User: The target is a HicB-like antitoxin domain-containing protein from an unclassified Marinobacter: MIYAVYIFLGNETTAYGAEIPDIPGCFAASDEWDDLPAHMLDAFRLSMEGTAEEPPAPSTISSLEARYDFQGGIWMLFNTESGELRQPTSDH

The starting design is an 89-residue minibinder: MTEEELFRELVDEALELLDRLRASDDPSARGAEQVQVGPLRATVRLTPSGRAVLKVASSDGTRLSPALEERFREVFSRRGAFVGFVYPR

Folding the sequences together gives this model.
């Protein structure tokens, strides 16, 4: 599945943070941008561990922004099967 | 509880949590941990290098003023921690 991920941008002195709002408790931190996909995949797998429930249906970014005031970061899309992050398209 | 009191207590609780997490020598520690003061909740996750990310959220629309948010970020940035804020609309 492909989920919206909100990424809190870091710098030399702070870490990157990332959460999947559709999956409660799915929150990752990474020292390096390039390591963020692996940390997100770990957080996703931990969130699914010990439950028989199916993962929740993904929400759109626009629906999440309508419900919550996210600040100081950017949206990305995360593929939980491949572990890839990508930019959302602005055309859709 | 006043906004100032919520701020002070949340900072104190989050600093204690951060210190406890950093004092842990369990390299396989799982998940994020959190503290809660009234409607405000701070969730903390460490990186392998010991830096941290905090997310501050609210259960009801209570929020810190922009000035207090800035002070919250300053407190934790000196401790190697980034802070993001997410409030319901």
């Amino acid at each position: 599945m492909i989920y919206a991920v909100y990424i809190f941008l870091g710098n030399e002195t702070t870490a990157y943070g990332a959460e999947i709002p559709d999956i409660p408790g799915c929150f990752a931190a990474s020292d390096e941008w390039d390591d963020l996909p692996a940390h997100m995949l770990d957080a996703f797998r931990l969130s699914m561990e010990g439950t028989a429930e199916e993962p929740p249906a993904p929400s759109t970014i626009s629906s999440l922004e309508a419900r919550y005031d996210f600040q100081g970061g950017i949206w990305m899309l995360f593929n939980t099967e491949s572990g890839e992050l990508r930019q959302p398209t602005s055309d859709h | 509880m006043t906004e100032e009191e919520l701020f002070r207590e949340l900072v104190d609780e989050a600093l204690e949590l951060l210190d406890r997490l950093r004092a842990s020598d369990d390299p396989s520690a799982r998940g994020a941990e959190q503290v809660q003061v009234g409607p405000l909740r701070a969730t903390v996750r460490l990186t392998p290098s010991g830096r941290a990310v905090l997310k501050v959220a609210s259960s009801d629309g209570t929020r810190l003023s922009p000035a207090l948010e800035e002070r919250f970020r300053e407190v934790f940035s000196r401790r190697g921690a980034f802070v993001g804020f997410v409030y319901p609309r």

Where do they meet?

Advisor: The binder's second and third strands cover target A15, G17, F27 and A29, with polar contacts to E19 and D31 nearby. Its fourth strand lies against target F8 and pairs with the backbone around D69. All structures and outcomes here are computed, so real binding may differ.

User: How does a mutant with L to A at position 46, T to S at 47 and Y to R at 87 rank against the start?

Advisor: Far below it in predicted binding. On the second strand, L46 grazes target A29, while T47 touches A29 and S30 and hydrogen-bonds to D31. Fourth-strand Y87 pairs its backbone with target D69. The mutant has no reliable pose, leaving the cause open.

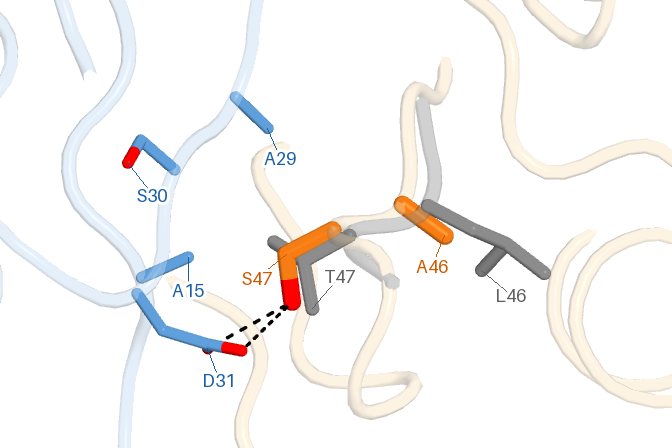
T to S at 47 and L to A at 46 near target A29, S30 and D31, with old side chains gray, new ones orange and target residues blue. In every panel, a dashed line is a polar contact in that particular model; only those that persist from model to model count as bonds in the text.

User: Would you expect R to W at 30, V to F at 53 and Y to D at 87 to help?

Advisor: No, they should hinder engagement severely. Loop residue R30 has no lasting contact, but third-strand V53 nestles against target A15, G17, F27 and A29. A phenyl ring may crowd that spot, and D87 may repel target D69, though no dependable pose confirms either.

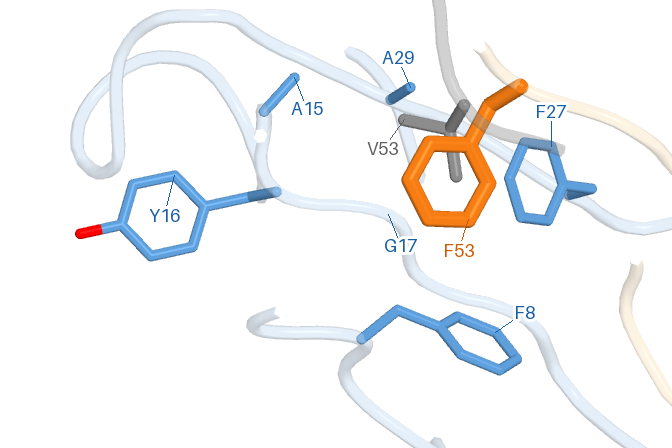
V to F at 53 near target A15, G17, F27 and A29.

User: What happens with A to L at 32, A to M at 52 and L to M at 54?

Advisor: Predicted binding is roughly unchanged. Loop position 32 and third-strand 52 lose faint contacts with target F27 and A15 respectively, while 54 still brushes F27. Such marginal contacts seem to matter little.

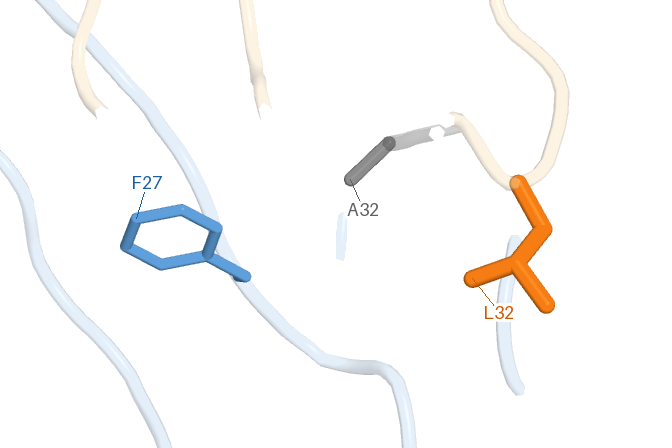
A to L at 32 beside target F27.

User: Is a mutant with P to M at 48, R to Q at 51 and F to L at 85 stronger or weaker?

Advisor: Weaker, in the prediction. Loop position 48 loses its packing against target H39. On the third strand, Q51 reaches target T13, T14 and A15 but gives up arginine's salt bridge to D31. Fourth-strand 85 stays peripheral, so the first two losses are likelier causes.

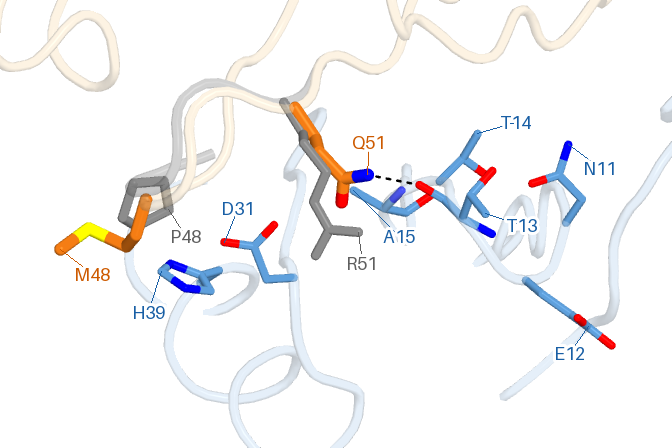
R to Q at 51 and P to M at 48 near target T14, D31 and H39.

User: Where do R to Y at 51, K to R at 55 and V to M at 86 rank?

Advisor: Far below the working design, with no credible pose predicted. Tyrosine cannot replace R51's charge. Third-strand K55 forms a salt bridge with target E19, which arginine could keep. Fourth-strand V86 sits against target F8, Y68 and F70, where methionine may be too long.

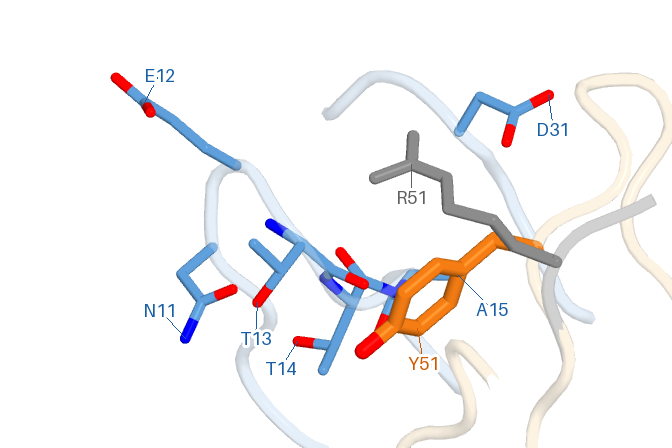
R to Y at 51, overlaid on the earlier pose, near target T14 and D31.

User: Should R to Q at 45, V to T at 53 and S to L at 77 help?

Advisor: No, they should hurt greatly, and the pose becomes uncertain. Second-strand R45 lies along target F27, A28 and A29 and hydrogen-bonds to F27's backbone. Glutamine may fall short, while T53 brings a hydroxyl into a nonpolar patch. S77, in the second helix, has no regular contact.

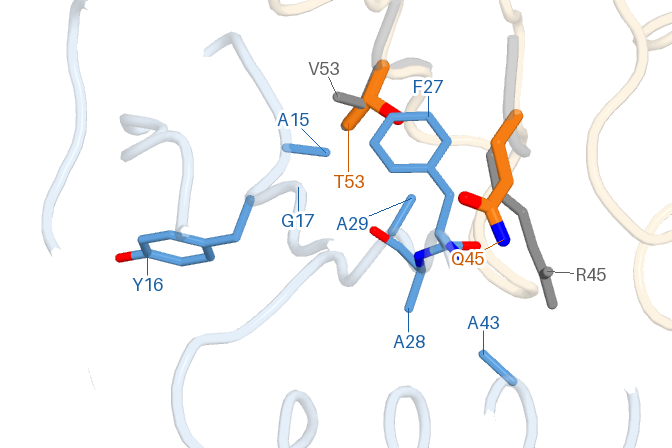
R to Q at 45 and V to T at 53, overlaid on the earlier pose, near target F27 and A29.

User: What if we go with R to K at 30, E to R at 69 and Y to K at 87?

Advisor: Predicted binding gets much weaker, with no settled pose. Binder R30 makes no stable contact, second-helix E69 only skims target Q71, and Y87 binds through its backbone. Those contacts do not explain the drop.

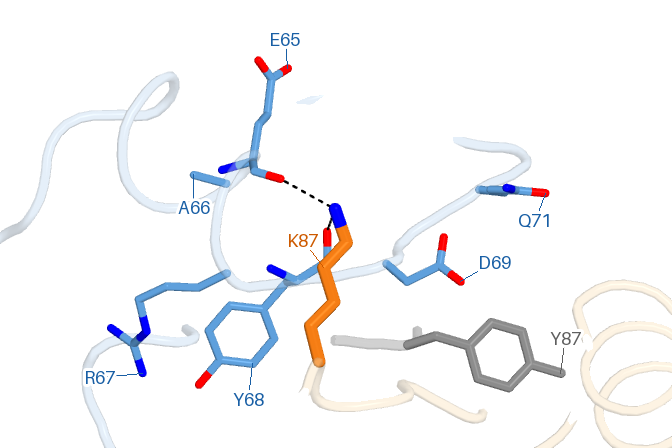
Y to K at 87 near target Y68, D69 and Q71.

User: Stronger or weaker with G to S at 31, A to L at 52 and V to T at 86?

Advisor: Much weaker, by prediction, and without a clear pose. Loop residue G31 and A52 only graze target L46 and A15 respectively. T86 keeps valine's shape but puts a hydroxyl among the target's aromatic rings, a plausible cost.

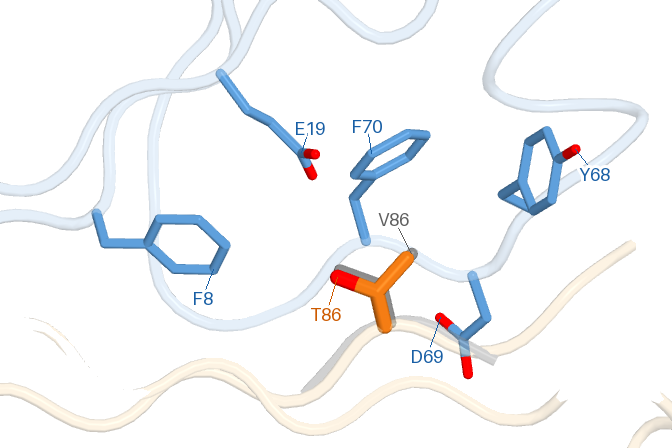
V to T at 86, overlaid on the earlier pose, near target F8, Y68 and F70.

User: How do T to F at 43, R to Q at 51 and V to Q at 53 rank?

Advisor: Far lower, with no trustworthy pose predicted. Second-strand T43 rests on target F27, where another ring might not fit. Q51 lacks a charge for target D31, and Q53 is long and polar for valine's site.

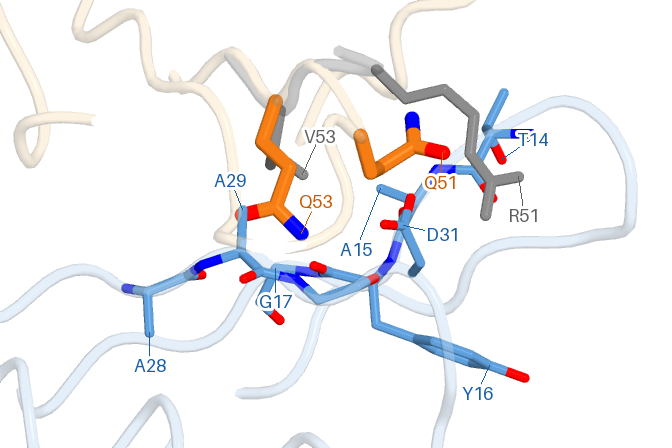
R to Q at 51 and V to Q at 53, overlaid on the earlier pose, near target A15, A29 and D31.

User: Would P to F at 48, S to L at 49 and Y to I at 87 help?

Advisor: No, they should hinder engagement. F48 loses target H39. Its loop neighbor L49 keeps a backbone hydrogen bond to target D31 but loses serine's side-chain bond, and R51 loosens its hold there too. I87 preserves strand pairing and F85 gains a backbone bond to target Q71, so the loop looks more responsible.

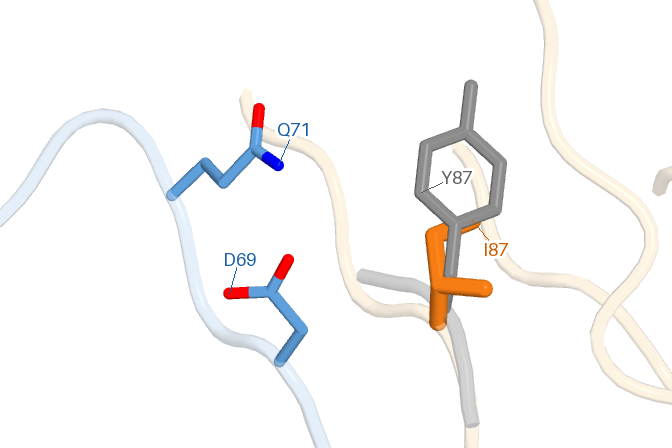
Y to I at 87 beside target D69 and Q71.

User: What happens with T to S at 47, V to T at 53 and A to G at 81?

Advisor: Predicted binding weakens. S47 still bonds to target D31 but loses A29, and T53 trades target A15 for Y16. Fourth-strand 81 skims target T14 either way. Polarity at 53 may contribute.

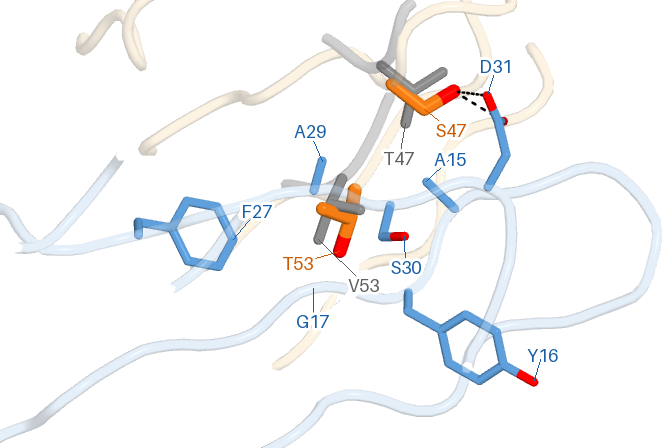
V to T at 53 and T to S at 47 near target Y16, F27, A29 and D31.

User: Is T to S at 47 with V to I at 53 and S to T at 58 stronger or weaker?

Advisor: Neither, it is predicted to be about on par. S47 keeps threonine's contacts, I53 trades target A15 for F8, and third-strand 58 stays uninvolved. Serine at 47 is thus tolerable here, and 53 seems to prefer a branched hydrocarbon.

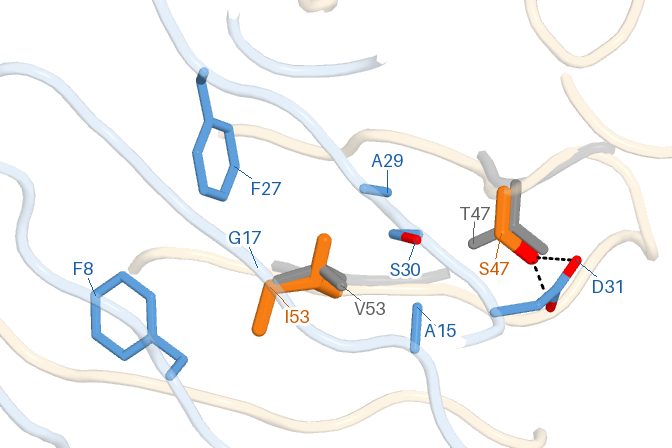
V to I at 53 and T to S at 47 near target F8, F27, A29 and D31.

User: How do A to P at 32, F to N at 82 and Y to W at 87 rank?

Advisor: Above the working design in predicted binding, and this mutant replaces it. Fourth-strand F82 leaned on target F8 and T14. N82 keeps T14 and hydrogen-bonds to the backbone of F8, L9 and A15, suggesting that an amide suits this spot. P32 brushes target G25 and F27, W87 retains its pairing, and F85 gains a backbone bond to target Q71, although R51 loses some contact with D31. No single mutation can be credited.

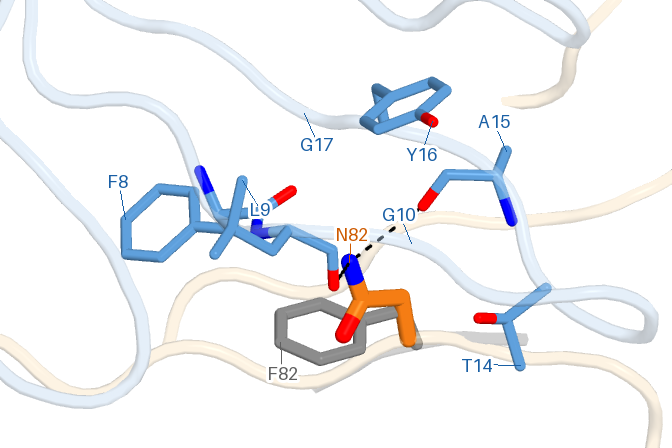
F to N at 82 near target F8, L9, T14 and A15.

User: Would you expect S to N at 49, V to R at 53 and N to V at 82 to help?

Advisor: No, they should hinder engagement badly, leaving no convincing pose. Valine's side chain cannot make N82's hydrogen bonds, R53 forces bulk and charge onto a nonpolar patch, and N49 may disturb the bonds to target D31.

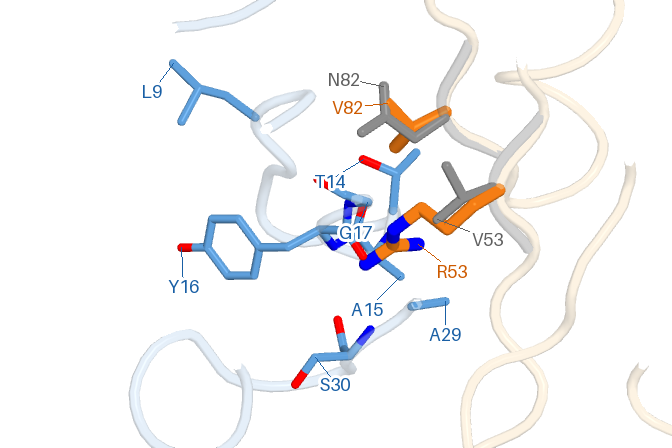
V to R at 53 and N to V at 82, overlaid on the earlier pose, near target T14, A15 and A29.

User: What happens with E to L at 69, N to Q at 82 and F to L at 85?

Advisor: Predicted binding gets weaker. Q82 still bonds to the backbone of target F8 and A15 but misses L9, perhaps because the longer amide fits less well. Binder L69 loses its faint contact with target Q71, while L85 keeps its backbone bond and adds packing there.

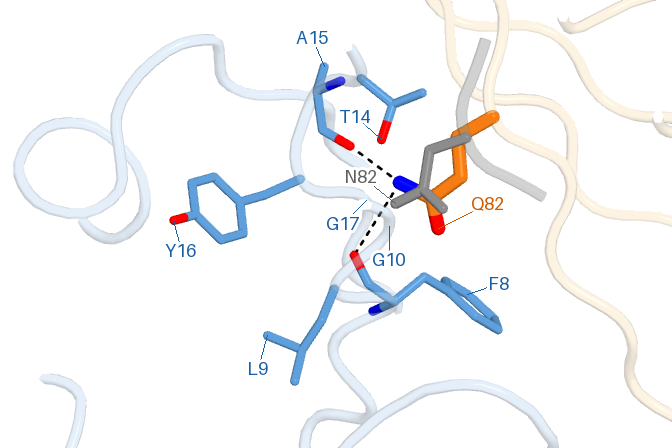
N to Q at 82 near target F8, L9 and A15.

User: Stronger or weaker with R to G at 30, A to S at 57 and R to Q at 89?

Advisor: Stronger, as modelled, so this becomes the working design. Terminal Q89 keeps arginine's hydrogen bonds to the backbone of target E65, R67 and Y68 but drops the salt bridge to D69, which appears dispensable. G30 grazes target L46, and third-strand 57 remains out of contact. P32 now rests on target F27, possibly helped by glycine's flexibility, but the contacts do not clearly explain the gain.

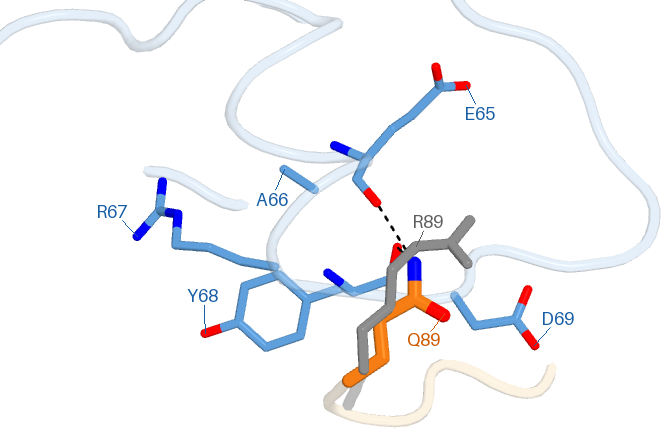
R to Q at 89 beside target E65, R67, Y68 and D69.

User: Where do T to L at 47, R to L at 51 and N to D at 82 rank?

Advisor: Far lower, with no firm pose predicted. L47 cannot hydrogen-bond to target D31 through its side chain, and L51 alters a residue now resting on target T14 and A15. D82 lacks the amide donor that probably bonds to the target's backbone.

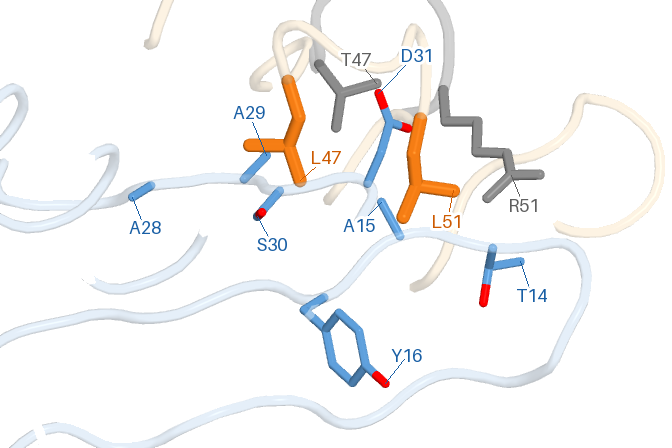
T to L at 47 and R to L at 51, overlaid on the earlier pose, near target T14, A15 and D31.

User: Should K to R at 55, E to N at 69 and V to G at 86 help?

Advisor: No, they should hinder engagement. R55 keeps the salt bridge to target E19, and binder N69 gains a hydrogen bond to target Q71. G86, however, gives up the packing against target F8, Y68 and F70, the likeliest cost.

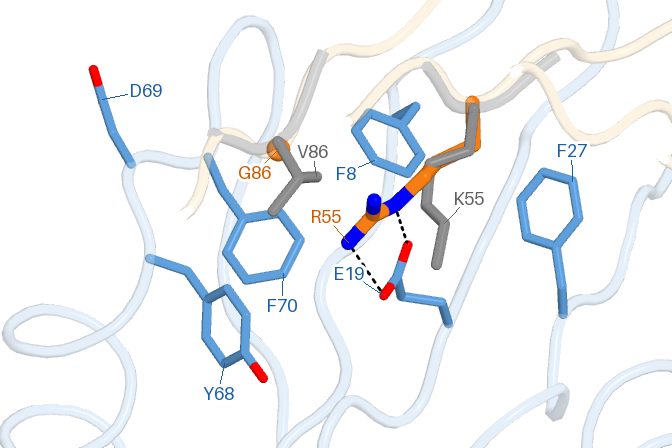
K to R at 55 and V to G at 86 near target F8, E19, Y68 and F70.

User: Which design comes out best?

Advisor: The one carrying G30, P32, S57, N82, W87 and Q89, predicted to bind far better than the start, with a confidently modelled interface: MTEEELFRELVDEALELLDRLRASDDPSAGGPEQVQVGPLRATVRLTPSGRAVLKVSSSDGTRLSPALEERFREVFSRRGANVGFVWPQ

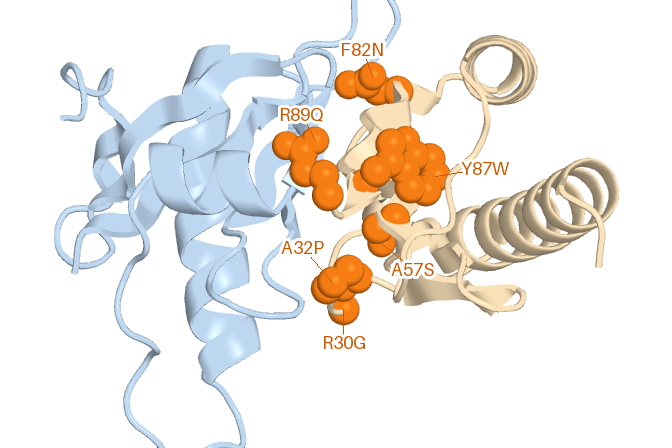
The final complex, with the target pale blue, the binder pale orange and side chains that differ from the start as orange spheres.

User: What does this target want from a binder?

Advisor: The predictions favor compact, branched hydrophobic residues at two sites: valine or isoleucine at 53 against target F27 and A29, and valine at 86 against F8, Y68 and F70. They favor asparagine at 82 for the backbone of target F8 and A15, small hydroxyl side chains at 47 and 49 for D31, and a positive charge at 55 for E19. The best design also keeps T43 and R45 on target F27, P48 on H39 and R51 on T14 and A15, while positions 85, 87 and 89 pair with the target's backbone.

They disfavor polar or bulky residues at 53, charge at 87, and replacing P48, R51, N82 or V86. Since every mutant combines several mutations, these individual preferences remain inferences.